Interviewer: What surface does the binder cover? The target is a DUF7660 domain-containing protein from Nonomuraea: MNLYQQADQVVTRQDLARLIAAMAEAAESPESSNWENITLPQFLEALAAWTDGMDGYFRNQGMAEPEQPSWWLIAQMLTAATIYE

The binder starts as this nanobody: EVQLVESGGGLVQPGGSLRLSCTASGMYFIIVAYGWYRQAPGNQRELAATIVHPELIKYADSVKGRFTISRDKNTVYLQMNSLKPEDTAVYYCHLKELVKRRDYKDYWGQGTQVTVSS

The predicted pose of the binder on its target:
Amino acid sequence: MNLYQQADQVVTRQDLARLIAAMAEAAESPESSNWENITLPQFLEALAAWTDGMDGYFRNQGMAEPEQPSWWLIAQMLTAATIYE
Amino acid sequence: EVQLVESGGGLVQPGGSLRLSCTASGMYFIIVAYGWYRQAPGNQRELAATIVHPELIKYADSVKGRFTISRDKNTVYLQMNSLKPEDTAVYYCHLKELVKRRDYKDYWGQGTQVTVSS
Repeated sequence: MNLYQQADQVVTRQDLARLIAAMAEAAESPESSNWENITLPQFLEALAAWTDGMDGYFRNQGMAEPEQPSWWLIAQMLTAATIYE
Repeated sequence: EVQLVESGGGLVQPGGSLRLSCTASGMYFIIVAYGWYRQAPGNQRELAATIVHPELIKYADSVKGRFTISRDKNTVYLQMNSLKPEDTAVYYCHLKELVKRRDYKDYWGQGTQVTVSS
């Protein structure tokens, strides 16, 4: 199960912590060759952009953005930041 | 290559029930949404139900309260209750994937026939 599939299945705070740890490992492995944003500044810039533009993501599915953040939503933000931009 | 394999269609009497299943494989990046669309003869393909996450579900007004979409990992289901003749259509599984550089990909199953008649 890759990071994107793992993020999709995040429910609890502990699931999110495990995902983030897996992302840290992946960043130093060949798996990061699938990332667009491999430096800390690139990743943070993408994360900020995704977070700011999140309404467009949900609108594409015909939905409003969630009113409350969830551990799943944070997982989506983090993994999207690897490939966004 | 992403593949969607549907099953569960068939012939059923009005008021009956069917459960559609769709198993997806070959995705690597972000699964944005699964959905079920339907197309009756002479009509455009229309959304019946879509699921982004268990708390983010949208139904067409025509099926609300009778159809339930759900998901277990890479398998999406459509439970269809209180079926009516106007529900007769080919039902297509749909997956939207976000890949690199804001590129969204739409994938479709082959379709499964649902026929509701006496």

Designer: It covers several helices and their adjoining loops. Numbering each chain sequentially, CDR1 meets target Y4, N34, Y57 and I83, CDR2 lies against target Q61, M63 and W72, and CDR3 reaches target E36, W50 and Y84. All structures and outcomes here are computed, and no affinity is measured.

Interviewer: Each variant mutates the baseline, the best binder so far. What does V52Y do in CDR2?

Designer: It is predicted to be strongly deleterious. Valine nestles against target Q61, M63 and W72, whereas the tyrosine variant has no reliable binding pose. The ring is probably too large.

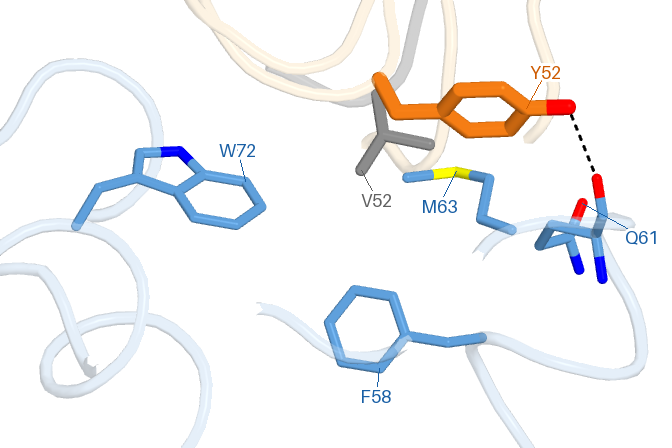
V52Y near target F58, Q61, M63 and W72, with the old side chain gray, the new one orange and target residues blue. Only one of the repeated predictions is pictured each time, with dashes for its possible hydrogen bonds; some don't hold up in repeat predictions, and the text doesn't count them.

Interviewer: And V32Y, in CDR1?

Designer: Predicted affinity is lower. Valine rests on target Y57 and Q61, but tyrosine finds no lasting contact, and binder K100 loses its salt bridge to target E36. A compact side chain seems to fit better.

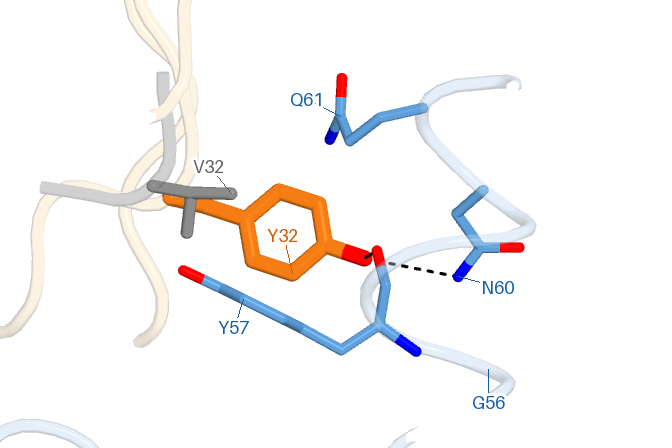
V32Y beside target G56, Y57, N60 and Q61.

Interviewer: What about L98D in CDR3?

Designer: It ranks far lower. Leucine lies against target W50, while aspartate makes no consistent contact. Binder Y28 and F29 also lose packing, despite gains elsewhere. A charged carboxylate is probably a poor partner for this aromatic surface.

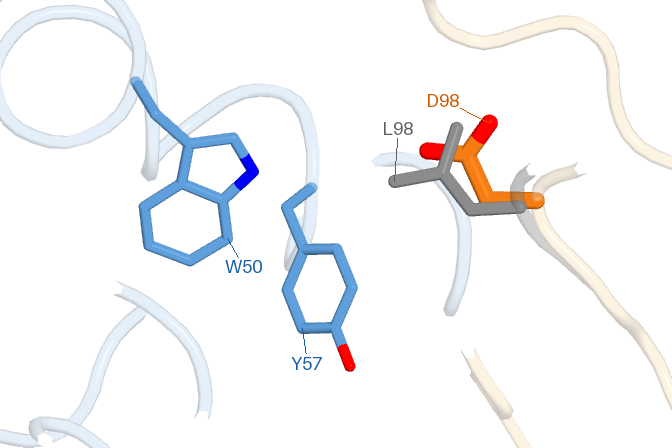
L98D with target W50 and Y57.

Interviewer: How does Y28S+A33V+R102G fare, across CDR1 and CDR3?

Designer: It is expected to reduce affinity. S28 keeps the backbone hydrogen bond to target N2 but loses tyrosine's packing on N2, Y4 and N34, and its hydrogen bond to N34. V33 gains packing on target Q61. G102 trades arginine's contacts with target Y84 for a backbone hydrogen bond to I83. No single mutation can be blamed.

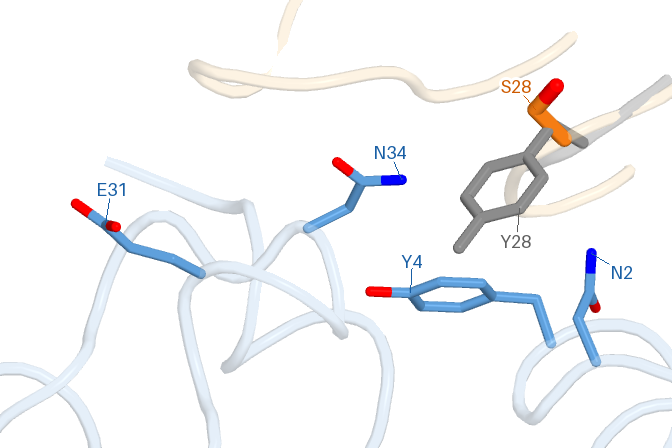
Y28S near target N2, Y4, E31 and N34.

Interviewer: What happens with K96Q in CDR3?

Designer: It is predicted to be neutral, and the baseline stays. Lysine only grazes target N60 and Q61. Glutamine hydrogen-bonds to Q61, but binder H53 and L56 lose interactions with target W72, which may offset the gain.

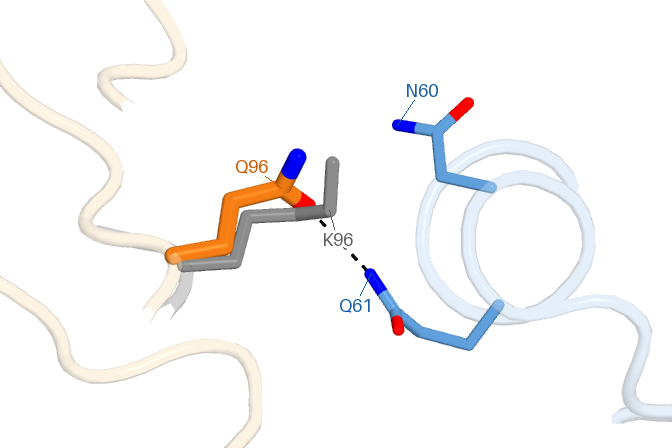
K96Q beside target N60 and Q61.

Interviewer: And T50Y in CDR2?

Designer: That is predicted to be harmful. Threonine hardly reaches the target, while tyrosine packs against its Q61 and M63 and hydrogen-bonds to the backbone of Q61 and G62. Binder H53 loses its hydrogen bond to target W72, but the contacts don't fully explain the drop.

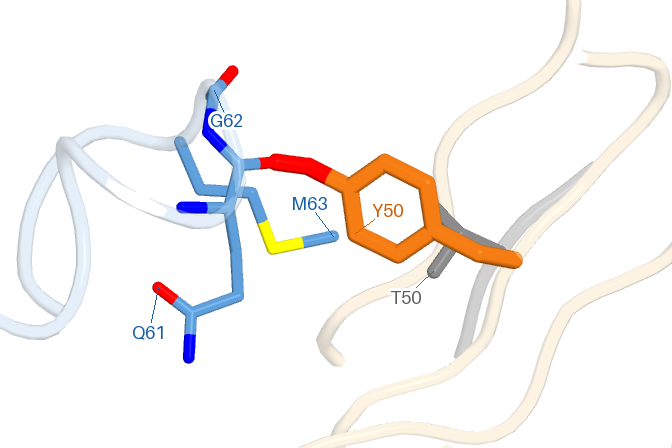
T50Y with target Q61, G62 and M63.

Interviewer: What of V52Y+K58Q+R102I, in CDR2 and CDR3?

Designer: Predicted affinity is much lower, and no dependable pose emerges. Binder K58 only skims target G62 and M63, while R102 engages target Y84. V52Y alone has the same effect, so we learn little about its companions.

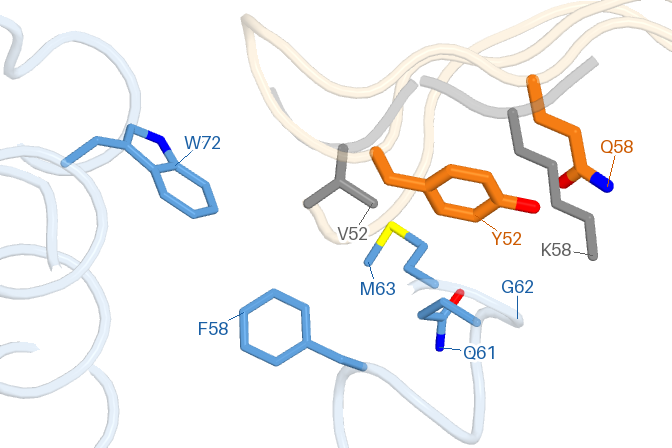
V52Y and K58Q near target F58, Q61, G62, M63 and W72.

Interviewer: How about F29H+L56I+V99I, one in each CDR?

Designer: It ranks lower. Phenylalanine packs against target Y4 and I83, whereas the more polar histidine just brushes Y4 and N34, and binder Y28 loses contacts too. I56 keeps target W72 but exchanges F58 and P66 for M63. Binder position 99 remains marginal. Weaker CDR1 packing is a plausible cause, though it isn't isolated.

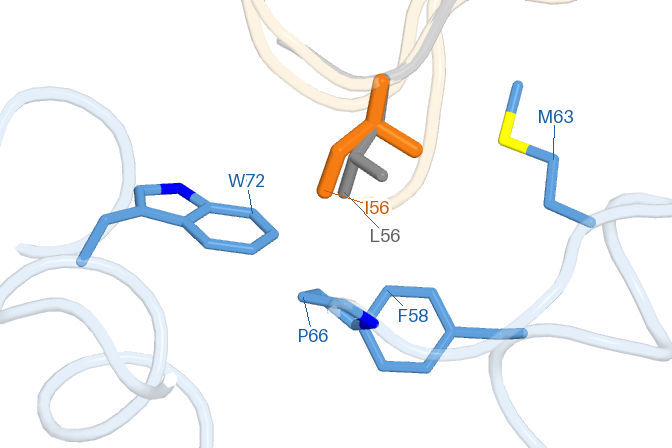
L56I among target F58, M63, P66 and W72.

Interviewer: And V32W+H53Y+L56I, in CDR1 and CDR2?

Designer: The combination is predicted to be severely deleterious, leaving the pose uncertain. It enlarges the valine beside target Y57 and Q61, replaces the histidine that hydrogen-bonds to target W72, and reshapes a leucine on that same ring. Crowding would fit the V32Y result, but any of them could contribute.

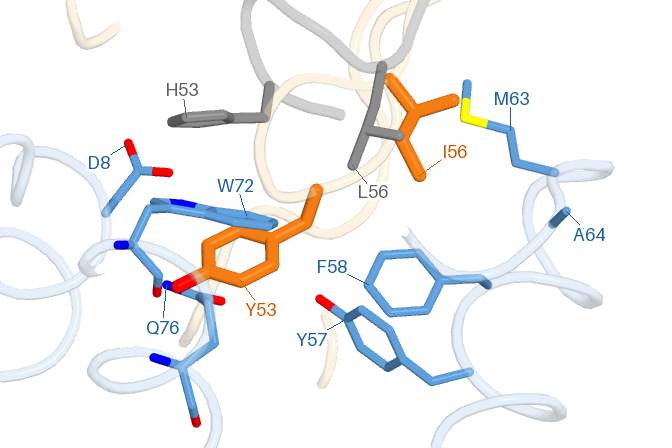
H53Y and L56I, laid onto the baseline's pose, with target D8, Y57, F58, M63, A64, W72 and Q76.

Interviewer: What does I30Q+V52E+Y104M do across the three CDRs?

Designer: It is expected to reduce affinity sharply, and yields no trustworthy pose. Binder I30 normally sits against target Y4, A80 and I83, and V52 against Q61, M63 and W72. Putting polar or charged groups in these largely nonpolar sites is probably costly. Binder Y104 has little contact to lose.

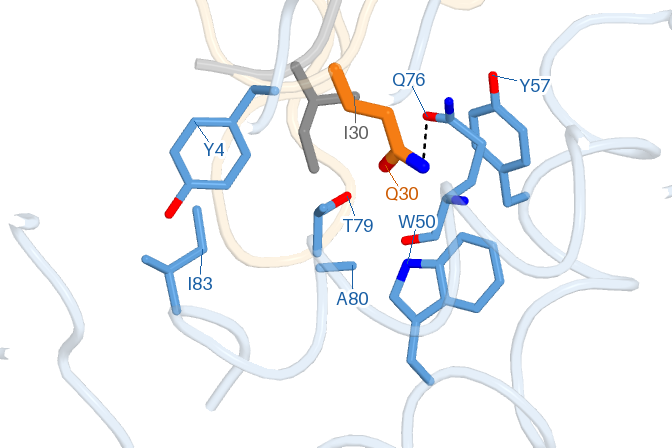
I30Q among target Y4, W50, Y57, Q76, T79, A80 and I83.

Interviewer: What about L98F+R102A+Y104L, all in CDR3?

Designer: It is predicted to be beneficial and becomes the baseline. Where leucine reaches only target W50, F98 also packs against I83 and Y84. A102 still touches Y84, without arginine's hydrogen bond, and L104 makes no stable contact. Binder K100 loses its salt bridge to target E36 but gains a hydrogen bond to the S33 backbone. The broader ring at 98 may help, although the three mutations share the credit.

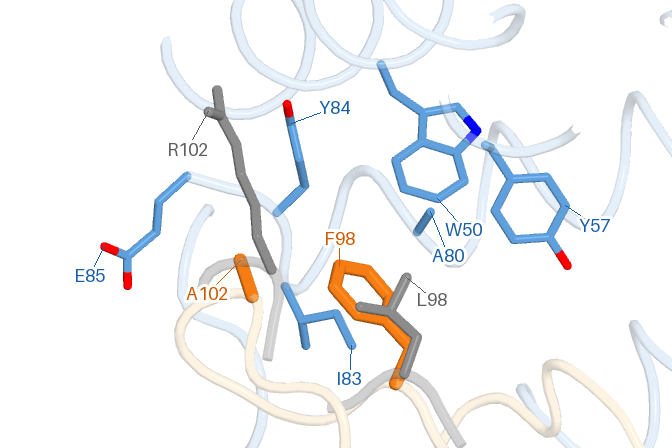
L98F and R102A near target W50, Y57, A80, I83, Y84 and E85.

Interviewer: How does Y28L do in CDR1?

Designer: Predicted affinity falls. Like serine earlier, leucine retains only the backbone hydrogen bond to target N2. Tyrosine's packing on target N2, Y4 and N34 and its hydrogen bond to N34 vanish, suggesting that hydrophobicity alone is insufficient.

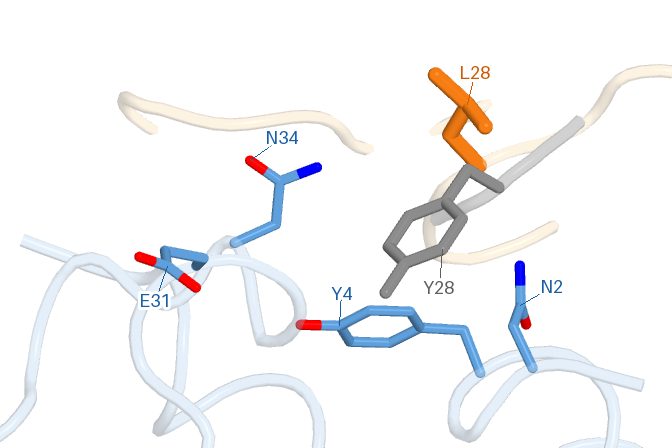
Y28L beside target N2, Y4, E31 and N34.

Interviewer: And F29L, next door?

Designer: It is predicted to be very harmful. In this baseline, phenylalanine spans target Y4, N34 and I83, and with leucine the pose cannot be placed reliably. A broad, flat ring seems necessary to bridge them.

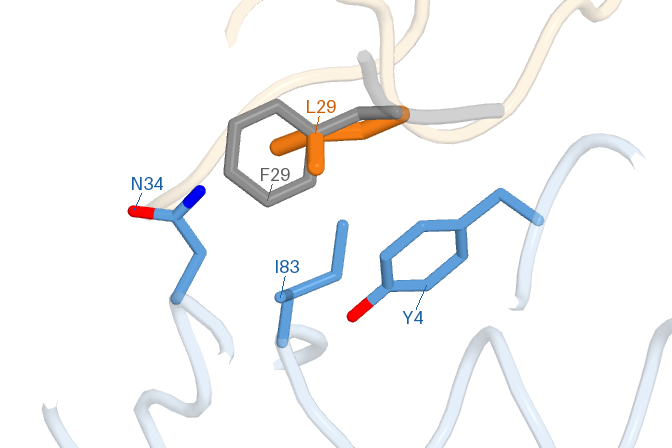
F29L with target Y4, N34 and I83.

Interviewer: What about F29Y?

Designer: It is expected to enhance affinity and is carried forward. Tyrosine preserves the packing on target Y4, N34 and I83 and adds a hydrogen bond to the N34 backbone. Its hydroxyl probably supplies a polar anchor without sacrificing the ring's fit.

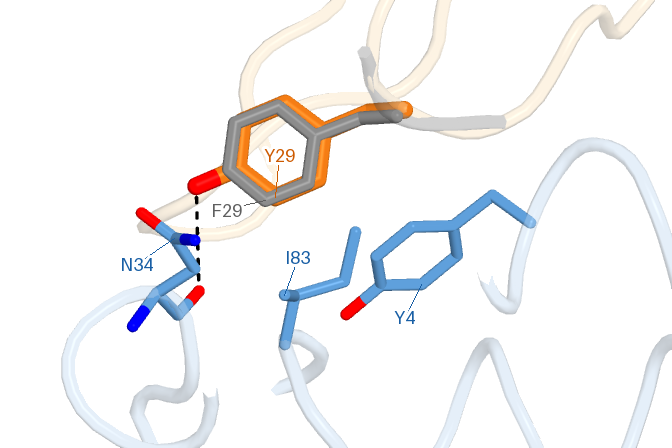
F29Y with target Y4, N34 and I83.

Interviewer: And Y29G?

Designer: That ranks much lower. Glycine gives up the packing and the hydrogen bond, scarcely reaching target Y4. Binder Y28 also loses packing on target N2 and Y4, so the ring at 29 may help position its neighbour.

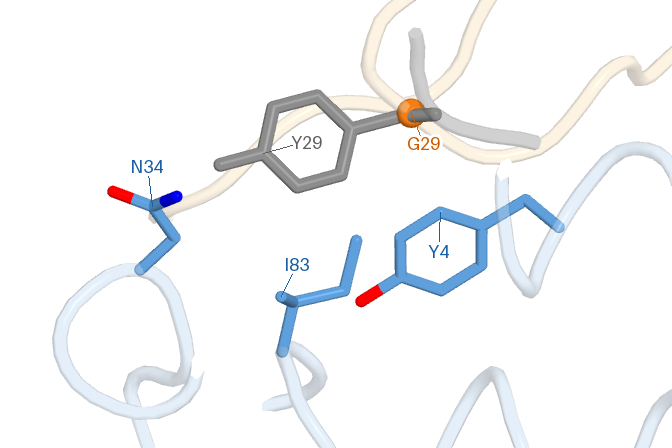
Y29G with target Y4, N34 and I83.

Interviewer: How does V99M+K100E+A102F fare in CDR3?

Designer: Predicted affinity drops steeply, with no credible pose. Binder K100 lies against target N34 and E36 and hydrogen-bonds to the S33 backbone, so glutamate there may be repelled by E36. V99 and A102 make only glancing contact in this baseline, but their bulkier replacements could also interfere.

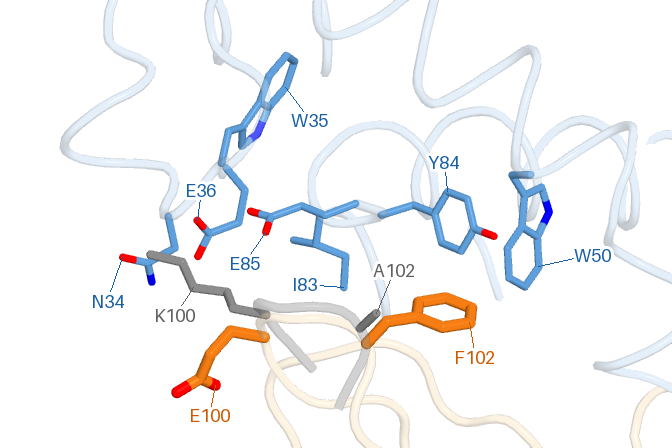
K100E and A102F near target N34, W35, E36, W50, I83, Y84 and E85.

Interviewer: Which design is best overall?

Designer: The one carrying F29Y+L98F+R102A+Y104L. It ranks higher than the start, and its predicted interface is moderately confident: EVQLVESGGGLVQPGGSLRLSCTASGMYYIIVAYGWYRQAPGNQRELAATIVHPELIKYADSVKGRFTISRDKNTVYLQMNSLKPEDTAVYYCHLKEFVKRADLKDYWGQGTQVTVSS

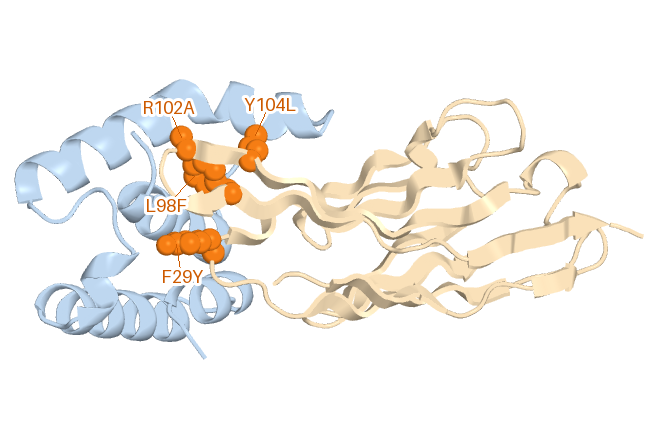
The whole final complex, with the target pale blue, the binder pale orange and side chains that differ from the start as orange spheres.

Interviewer: What does this target want from a binder?

Designer: The predictions favor tyrosines at binder positions 28 and 29, packing and hydrogen-bonding around target Y4 and N34. They favor compact valines at 32, against target Y57 and Q61, and at 52, against Q61, M63 and W72. Binder position 98 appears to suit a hydrophobic side chain, with phenylalanine on target I83 and Y84 in the best design.

Binder I30 on target Y4 and A80, H53 and L56 on W72, and K100 beside E36 also carry the interface, though they change only in combinations. The salt bridge from framework R71 to target D8 remains, but is untested.

The predictions argue against removing the rings at binder positions 28 and 29, putting bulky aromatics at 32, 50 or 52, and placing an acid at 98 or, less certainly, at 52 or 100. Extra hydrogen bonds alone do not guarantee higher predicted affinity.